# Mutating a minibinder against a RelE/ParE family toxin

The target is the RelE/ParE family toxin of a toxin-antitoxin system from Campylobacterota.

Target sequence: MKIIKNISFDDNLLSILKYISKDSISRAKNFKNQLDKKIKNIPNMPFKARQSIHFNDIFVRDLIFKGYTIPYLIDEDLDVIVILDIFKWQTR

Starting minibinder: NREEHEKEIAENEEKLKEYAKEIVATSGADRAKYGIKFARSEVKIIKNLSALFGPISKGKAAELREKLFTKNYLAAKAQ

Co-folded model of the target and the binder:
Amino acid sequence: MKIIKNISFDDNLLSILKYISKDSISRAKNFKNQLDKKIKNIPNMPFKARQSIHFNDIFVRDLIFKGYTIPYLIDEDLDVIVILDIFKWQTR
Amino acid sequence: NREEHEKEIAENEEKLKEYAKEIVATSGADRAKYGIKFARSEVKIIKNLSALFGPISKGKAAELREKLFTKNYLAAKAQ
């Protein structure tokens, strides 16, 4: 099962890494490395993460990582996982 | 029939453009919603292409999906 990352995920991740880097470049690098490992592991147990409460679809899962939500789609027809986005709940 | 498959491809190509605009214009759960709609329209395009031209390998399908997303997303951002 292959992983496809939408380029919008990369854009949002870059913004998050810039935010963390203001505090510590080392923490930003560690955040990215740990997140990459979590994402790479998704195909081993694609349904392990909880079903997204936002989409009412068993094939849309939410990976929770350090307070961020990474929604992904399990596409069984084409045997791929699509990393849709990364975001954190905001009060606005 | 061939004409029906070509129509489905064209319709879903237009949907990709619309969803990419929403992906650029939204954030959080709303953006992810349009990402899902985008991905499902990609599947419809690939299934109709496969019906017209024969089976498409998983690797080639994944490559096409990445190209479709990148093309439409960058076009929407340029707006």

All structures and binding effects described here are computed predictions, not measurements.

1. What does R65Y do to the starting design? In the binder's third helix, Arg65 lies against the target's Ile4 and Leu78 and forms a salt bridge with Asp75. The modelled interface improves, and this variant becomes the reference, the best design so far and the base for further mutations. Tyr65 gives up the salt bridge and touches Ile4 and Val82, suggesting that a ring suits these hydrophobic strand residues. Elsewhere, binder Arg31 gains a hydrogen bond to the backbone of target Ile86.

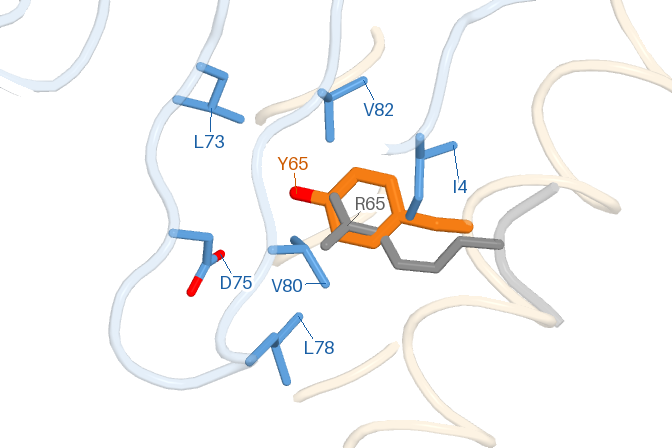
R65Y near Ile4, Asp75 and Val82, with the old side chain gray, the new one orange and target residues blue. Throughout, dashed lines are the polar contacts of just the one model drawn; some don't hold up in repeat predictions, and the text doesn't count them.

2. How does A32L fare? Ala32, in the binder's second helix, sits against the target's Phe55 and Phe87. By the model, the variant is far less likely to bind. Leucine reaches Phe55, Pro71 and Leu84, but the neighbouring binder Arg31 loses its hydrogen bond to target Asn12. The extra bulk probably disturbs the fit around it.

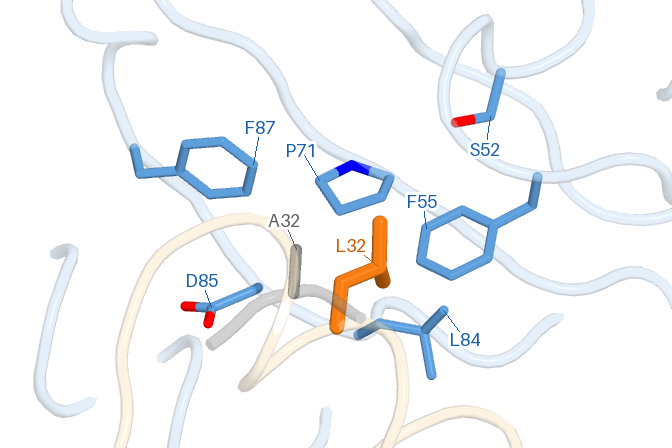
A32L among target Phe55, Pro71, Leu84 and Phe87.

3. What about I36A, a turn further along? The binder's Ile36 rests on the target's Phe55 and Val60. The modelled interface deteriorates. Alanine reaches only Phe55, and binder Ala32 loses touch with that ring, so the longer side chain seems to help fill this hydrophobic patch.

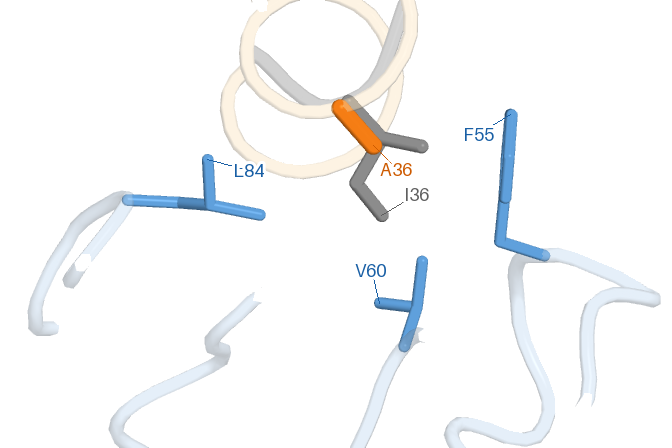
I36A beside target Phe55, Val60 and Leu84.

4. What happens with A29P? Ala29, at the start of the binder's second helix, touches the target's Phe87 and Trp89. The modelled interface is essentially unchanged, and the reference keeps alanine. Pro29 meets the same aromatic rings. Proline is probably tolerated because the first turn of a helix does not need the backbone NH that it lacks.

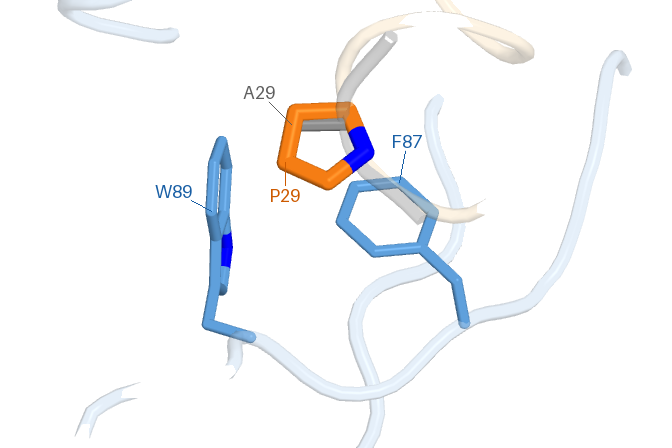
A29P next to target Phe87 and Trp89.

5. How does Y73R affect the third helix's contact with the target? Binder Tyr73 lies on the target's Ile7 and Ser8 and hydrogen bonds to Asp11. The variant is much less likely to bind, by the model. No reliable bound arrangement emerges, so there are no new contacts to interpret. Arginine could in principle pair with Asp11, but charge is apparently no substitute for the tyrosine.

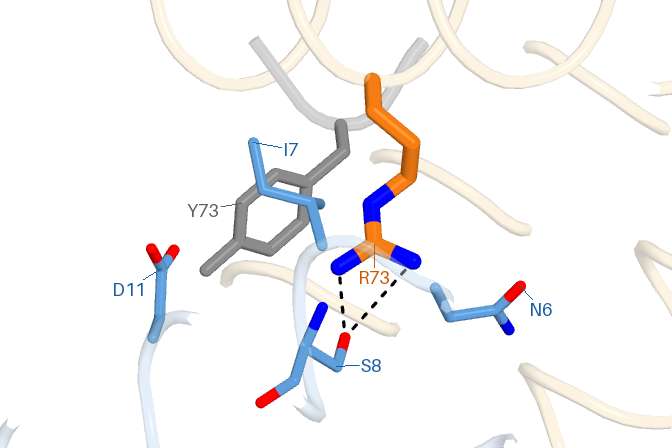
Y73R with target Ile7, Ser8 and Asp11.

6. What comes of G28Q? Gly28, in the loop before the binder's second helix, only grazes the target's Asp85 and Phe87. The modelled interface deteriorates sharply, and the binder cannot be placed with confidence. There may be no room for a side chain, or the loop may need a backbone shape that favors glycine.

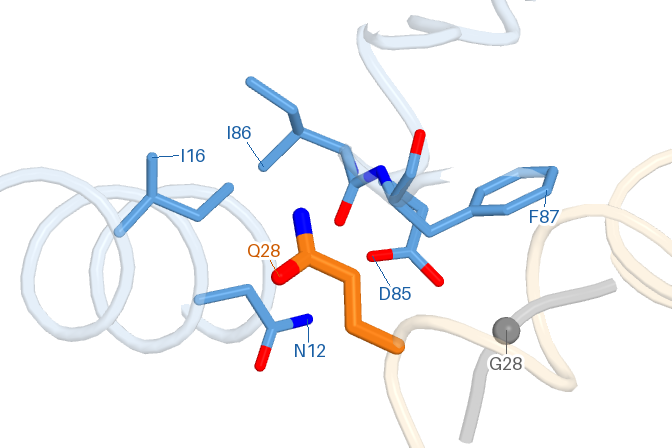
G28Q laid onto the reference's pose, near target Asp85, Ile86 and Phe87.

7. What is the effect of R31K? In the binder's second helix, Arg31 leans on target Asp85, forms a salt bridge with it, and hydrogen bonds to Asn12 and the Ile86 backbone. By the model, binding becomes far less likely. Lysine still touches Asp85 but makes none of those polar interactions. The charge is the same, so the likely difference is arginine's flat guanidinium group, which can donate hydrogen bonds in several directions at once.

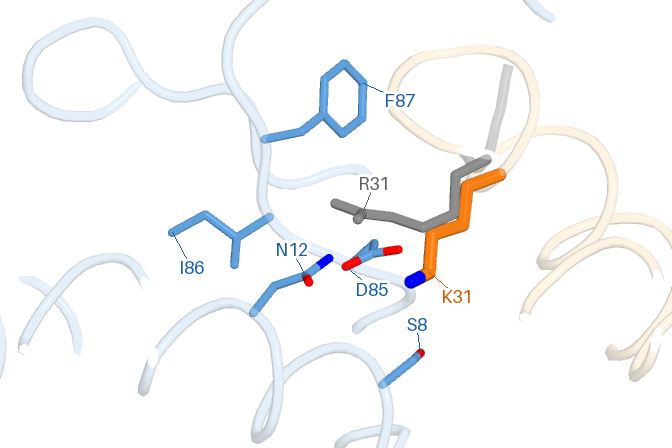
R31K beside target Asn12, Asp85 and Ile86.

8. Where does F69L lead? Phe69, in the binder's third helix, covers the target's Asn6, Ile7 and Ser8. The modelled interface deteriorates. Leucine retains Asn6 and Ile7, but neither it nor binder Tyr73 now touches Ser8. It plausibly gives up some of the ring's surface without adding an interaction of its own, and a new salt bridge from binder Lys47 to target Asp75 does not appear to compensate.

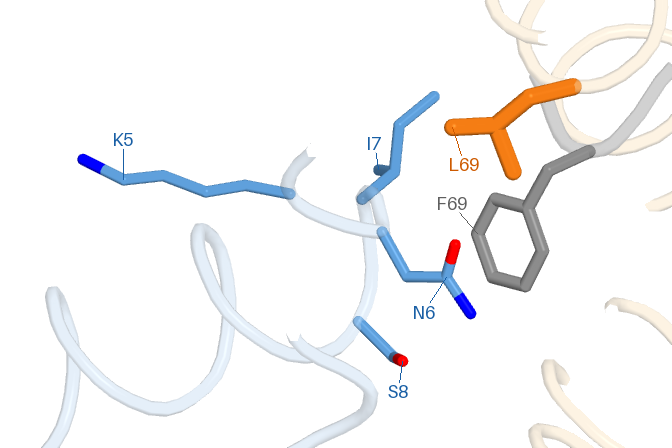
F69L alongside target Asn6, Ile7 and Ser8.

9. How does Y73H compare with the reference? It puts a different ring where the binder's tyrosine meets target Ile7, Ser8 and Asp11. This variant is far less likely to bind, by the model. Histidine touches only Ile7, and binder Phe69 also loses its contact with Ser8. The shorter side chain probably cannot reach Asp11 as the tyrosine hydroxyl does.

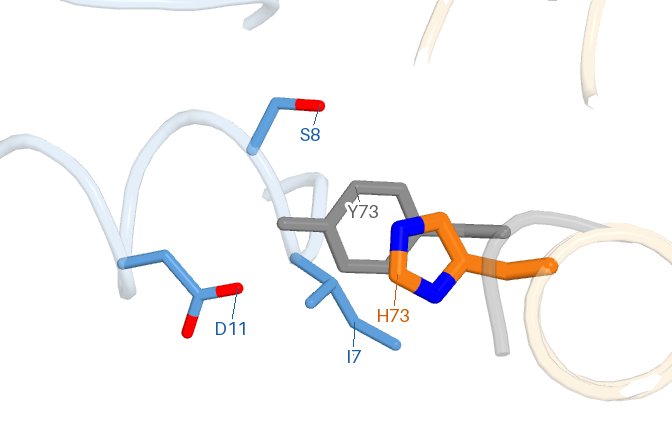
Y73H near target Ile7, Ser8 and Asp11.

10. What does A32F bring? It offers an aromatic partner to the target's Phe55 and Phe87, which binder Ala32 touches. The modelled interface deteriorates severely, leaving no trustworthy placement of the binder. Taken with the leucine result, this suggests a space too tight for large side chains, however hydrophobic.

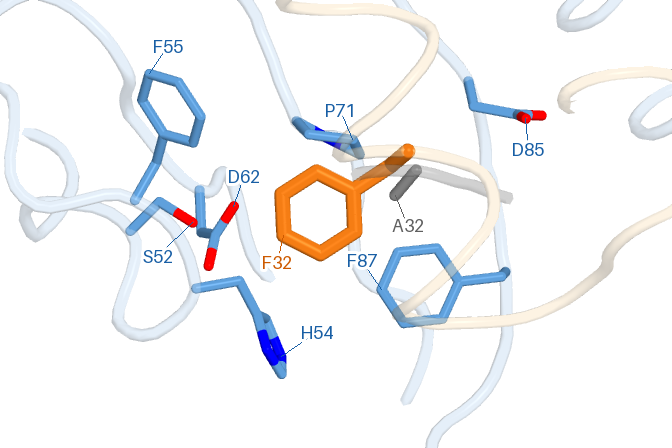
A32F with target His54, Phe55, Pro71 and Phe87.

11. And Y65H? The reference's Tyr65 rests against the target's Ile4 and Val82. By the model, the variant is about as likely to bind, and tyrosine stays. Histidine loses Ile4 but keeps Val82, hinting that a ring near Val82 matters more than which of these rings it is.

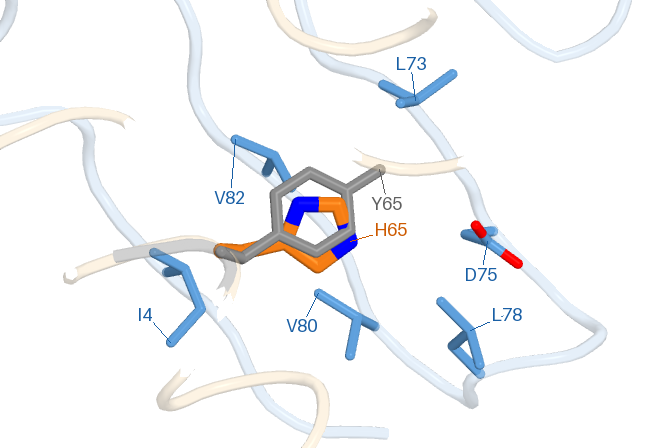
Y65H beside target Ile4, Leu73 and Val82.

12. What follows from R31F? A hydrophobic ring replaces the binder arginine that engages target Asn12, Asp85 and the Ile86 backbone. Binding is much less likely, by the model, and no convincing complex forms. Phenylalanine's side chain offers neither charge nor hydrogen bond donors, which fits the idea that this site depends on arginine's polar network.

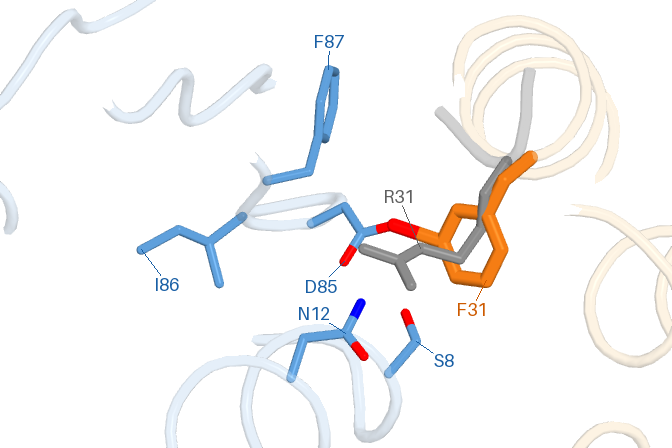
R31F near target Asn12, Asp85 and Ile86.

13. How does Y73A turn out? Only a methyl group remains where binder Tyr73 contacts target Ile7 and Ser8 and bonds to Asp11. The modelled interface deteriorates greatly, and the binder's position is left uncertain. With arginine and histidine also faring badly, the site seems to need both tyrosine's ring and its hydroxyl.

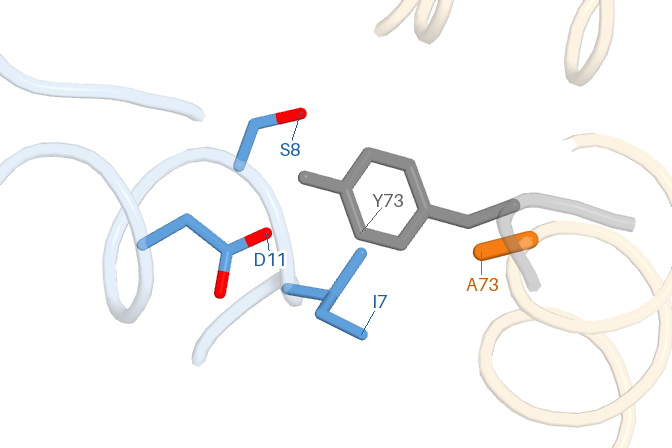
Y73A alongside target Ile7, Ser8 and Asp11.

14. What does K77N change? Lys77, near the end of the binder's third helix, forms a salt bridge with target Asp11. The variant is less likely to bind, by the model. Asparagine makes no lasting contact with the target, probably because it is shorter and uncharged. The distant bond from binder Arg31 to target Ile86 also disappears, as it does in several other variants.

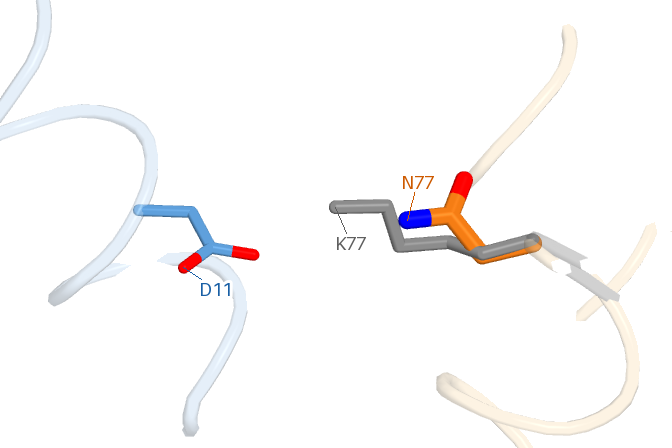
K77N and target Asp11.

15. What happens with F69Q? A polar amide replaces the binder ring that lies across target Asn6, Ile7 and Ser8. The modelled interface improves greatly, making R65Y/F69Q the reference. Gln69 still touches Asn6 and Ile7 and adds hydrogen bonds to the target backbone at Lys5 and Ile7, where a strand gives way to a helix. Leucine keeps the same packing partners without those bonds, so they are the likely source of the gain. Elsewhere, binder Lys47 picks up target Asp75 and Leu78, and binder Lys58 meets target Lys2.

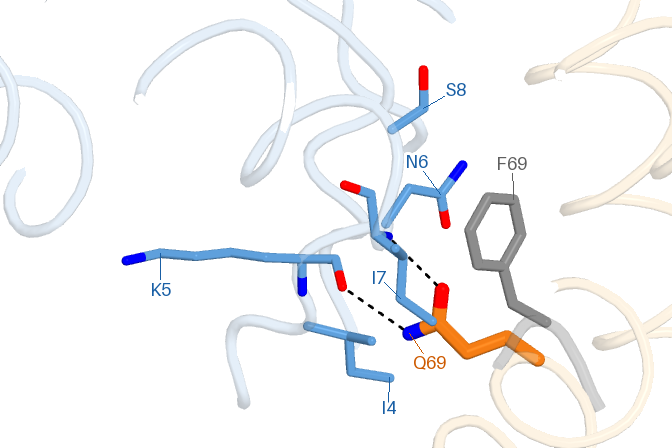
F69Q next to target Lys5, Asn6, Ile7 and Ser8.

16. How does this reference respond to K58E? Lys58, early in the binder's third helix, touches the target's Lys2 and Asp79 and forms a salt bridge with the latter. By the model, the variant is less likely to bind. Glutamate keeps both neighbours but puts a negative charge close to Asp79. Trading a salt bridge for repulsion probably outweighs any attraction to Lys2.

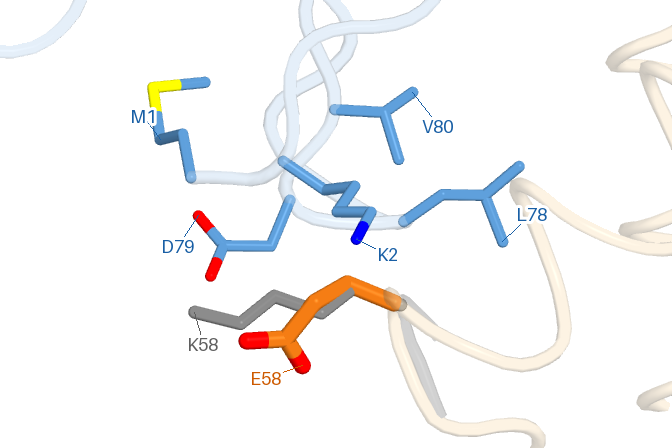
K58E near target Lys2 and Asp79.

The best design overall is R65Y/F69Q, which by the model is far more likely to bind than the starting design and has a confidently predicted interface.

Final sequence: NREEHEKEIAENEEKLKEYAKEIVATSGADRAKYGIKFARSEVKIIKNLSALFGPISKGKAAELYEKLQTKNYLAAKAQ

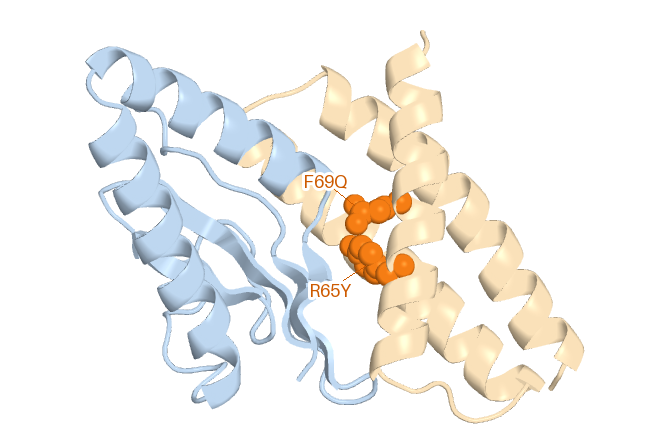
The final complex, with the target pale blue, the binder pale orange and the side chains of binder Tyr65 and Gln69 as orange spheres.

The predictions favor a binder that meets this target with its second and third helices. On the second, position 31 wants arginine, to link the target's Asn12, Asp85 and Ile86 backbone. Position 32 does best small, against target Phe55 and Phe87, while position 36 needs a larger hydrophobic side chain to reach Val60. Glycine is favored at 28, and either alanine or proline serves at 29.

On the third helix, the predictions favor a ring at 65 against target Val82, glutamine at 69 to bond with the Lys5 and Ile7 backbone, and tyrosine at 73 to span Ile7 and Asp11. Lysine suits position 58, opposite target Asp79. It also does better than asparagine at 77, although its salt bridge to Asp11 is not seen in the final model. The changes to avoid are added bulk at binder positions 28 and 32, trimming Ile36, leucine at 69, replacing Arg31 or Tyr73 even with similar residues, and a negative charge facing the target's Asp79.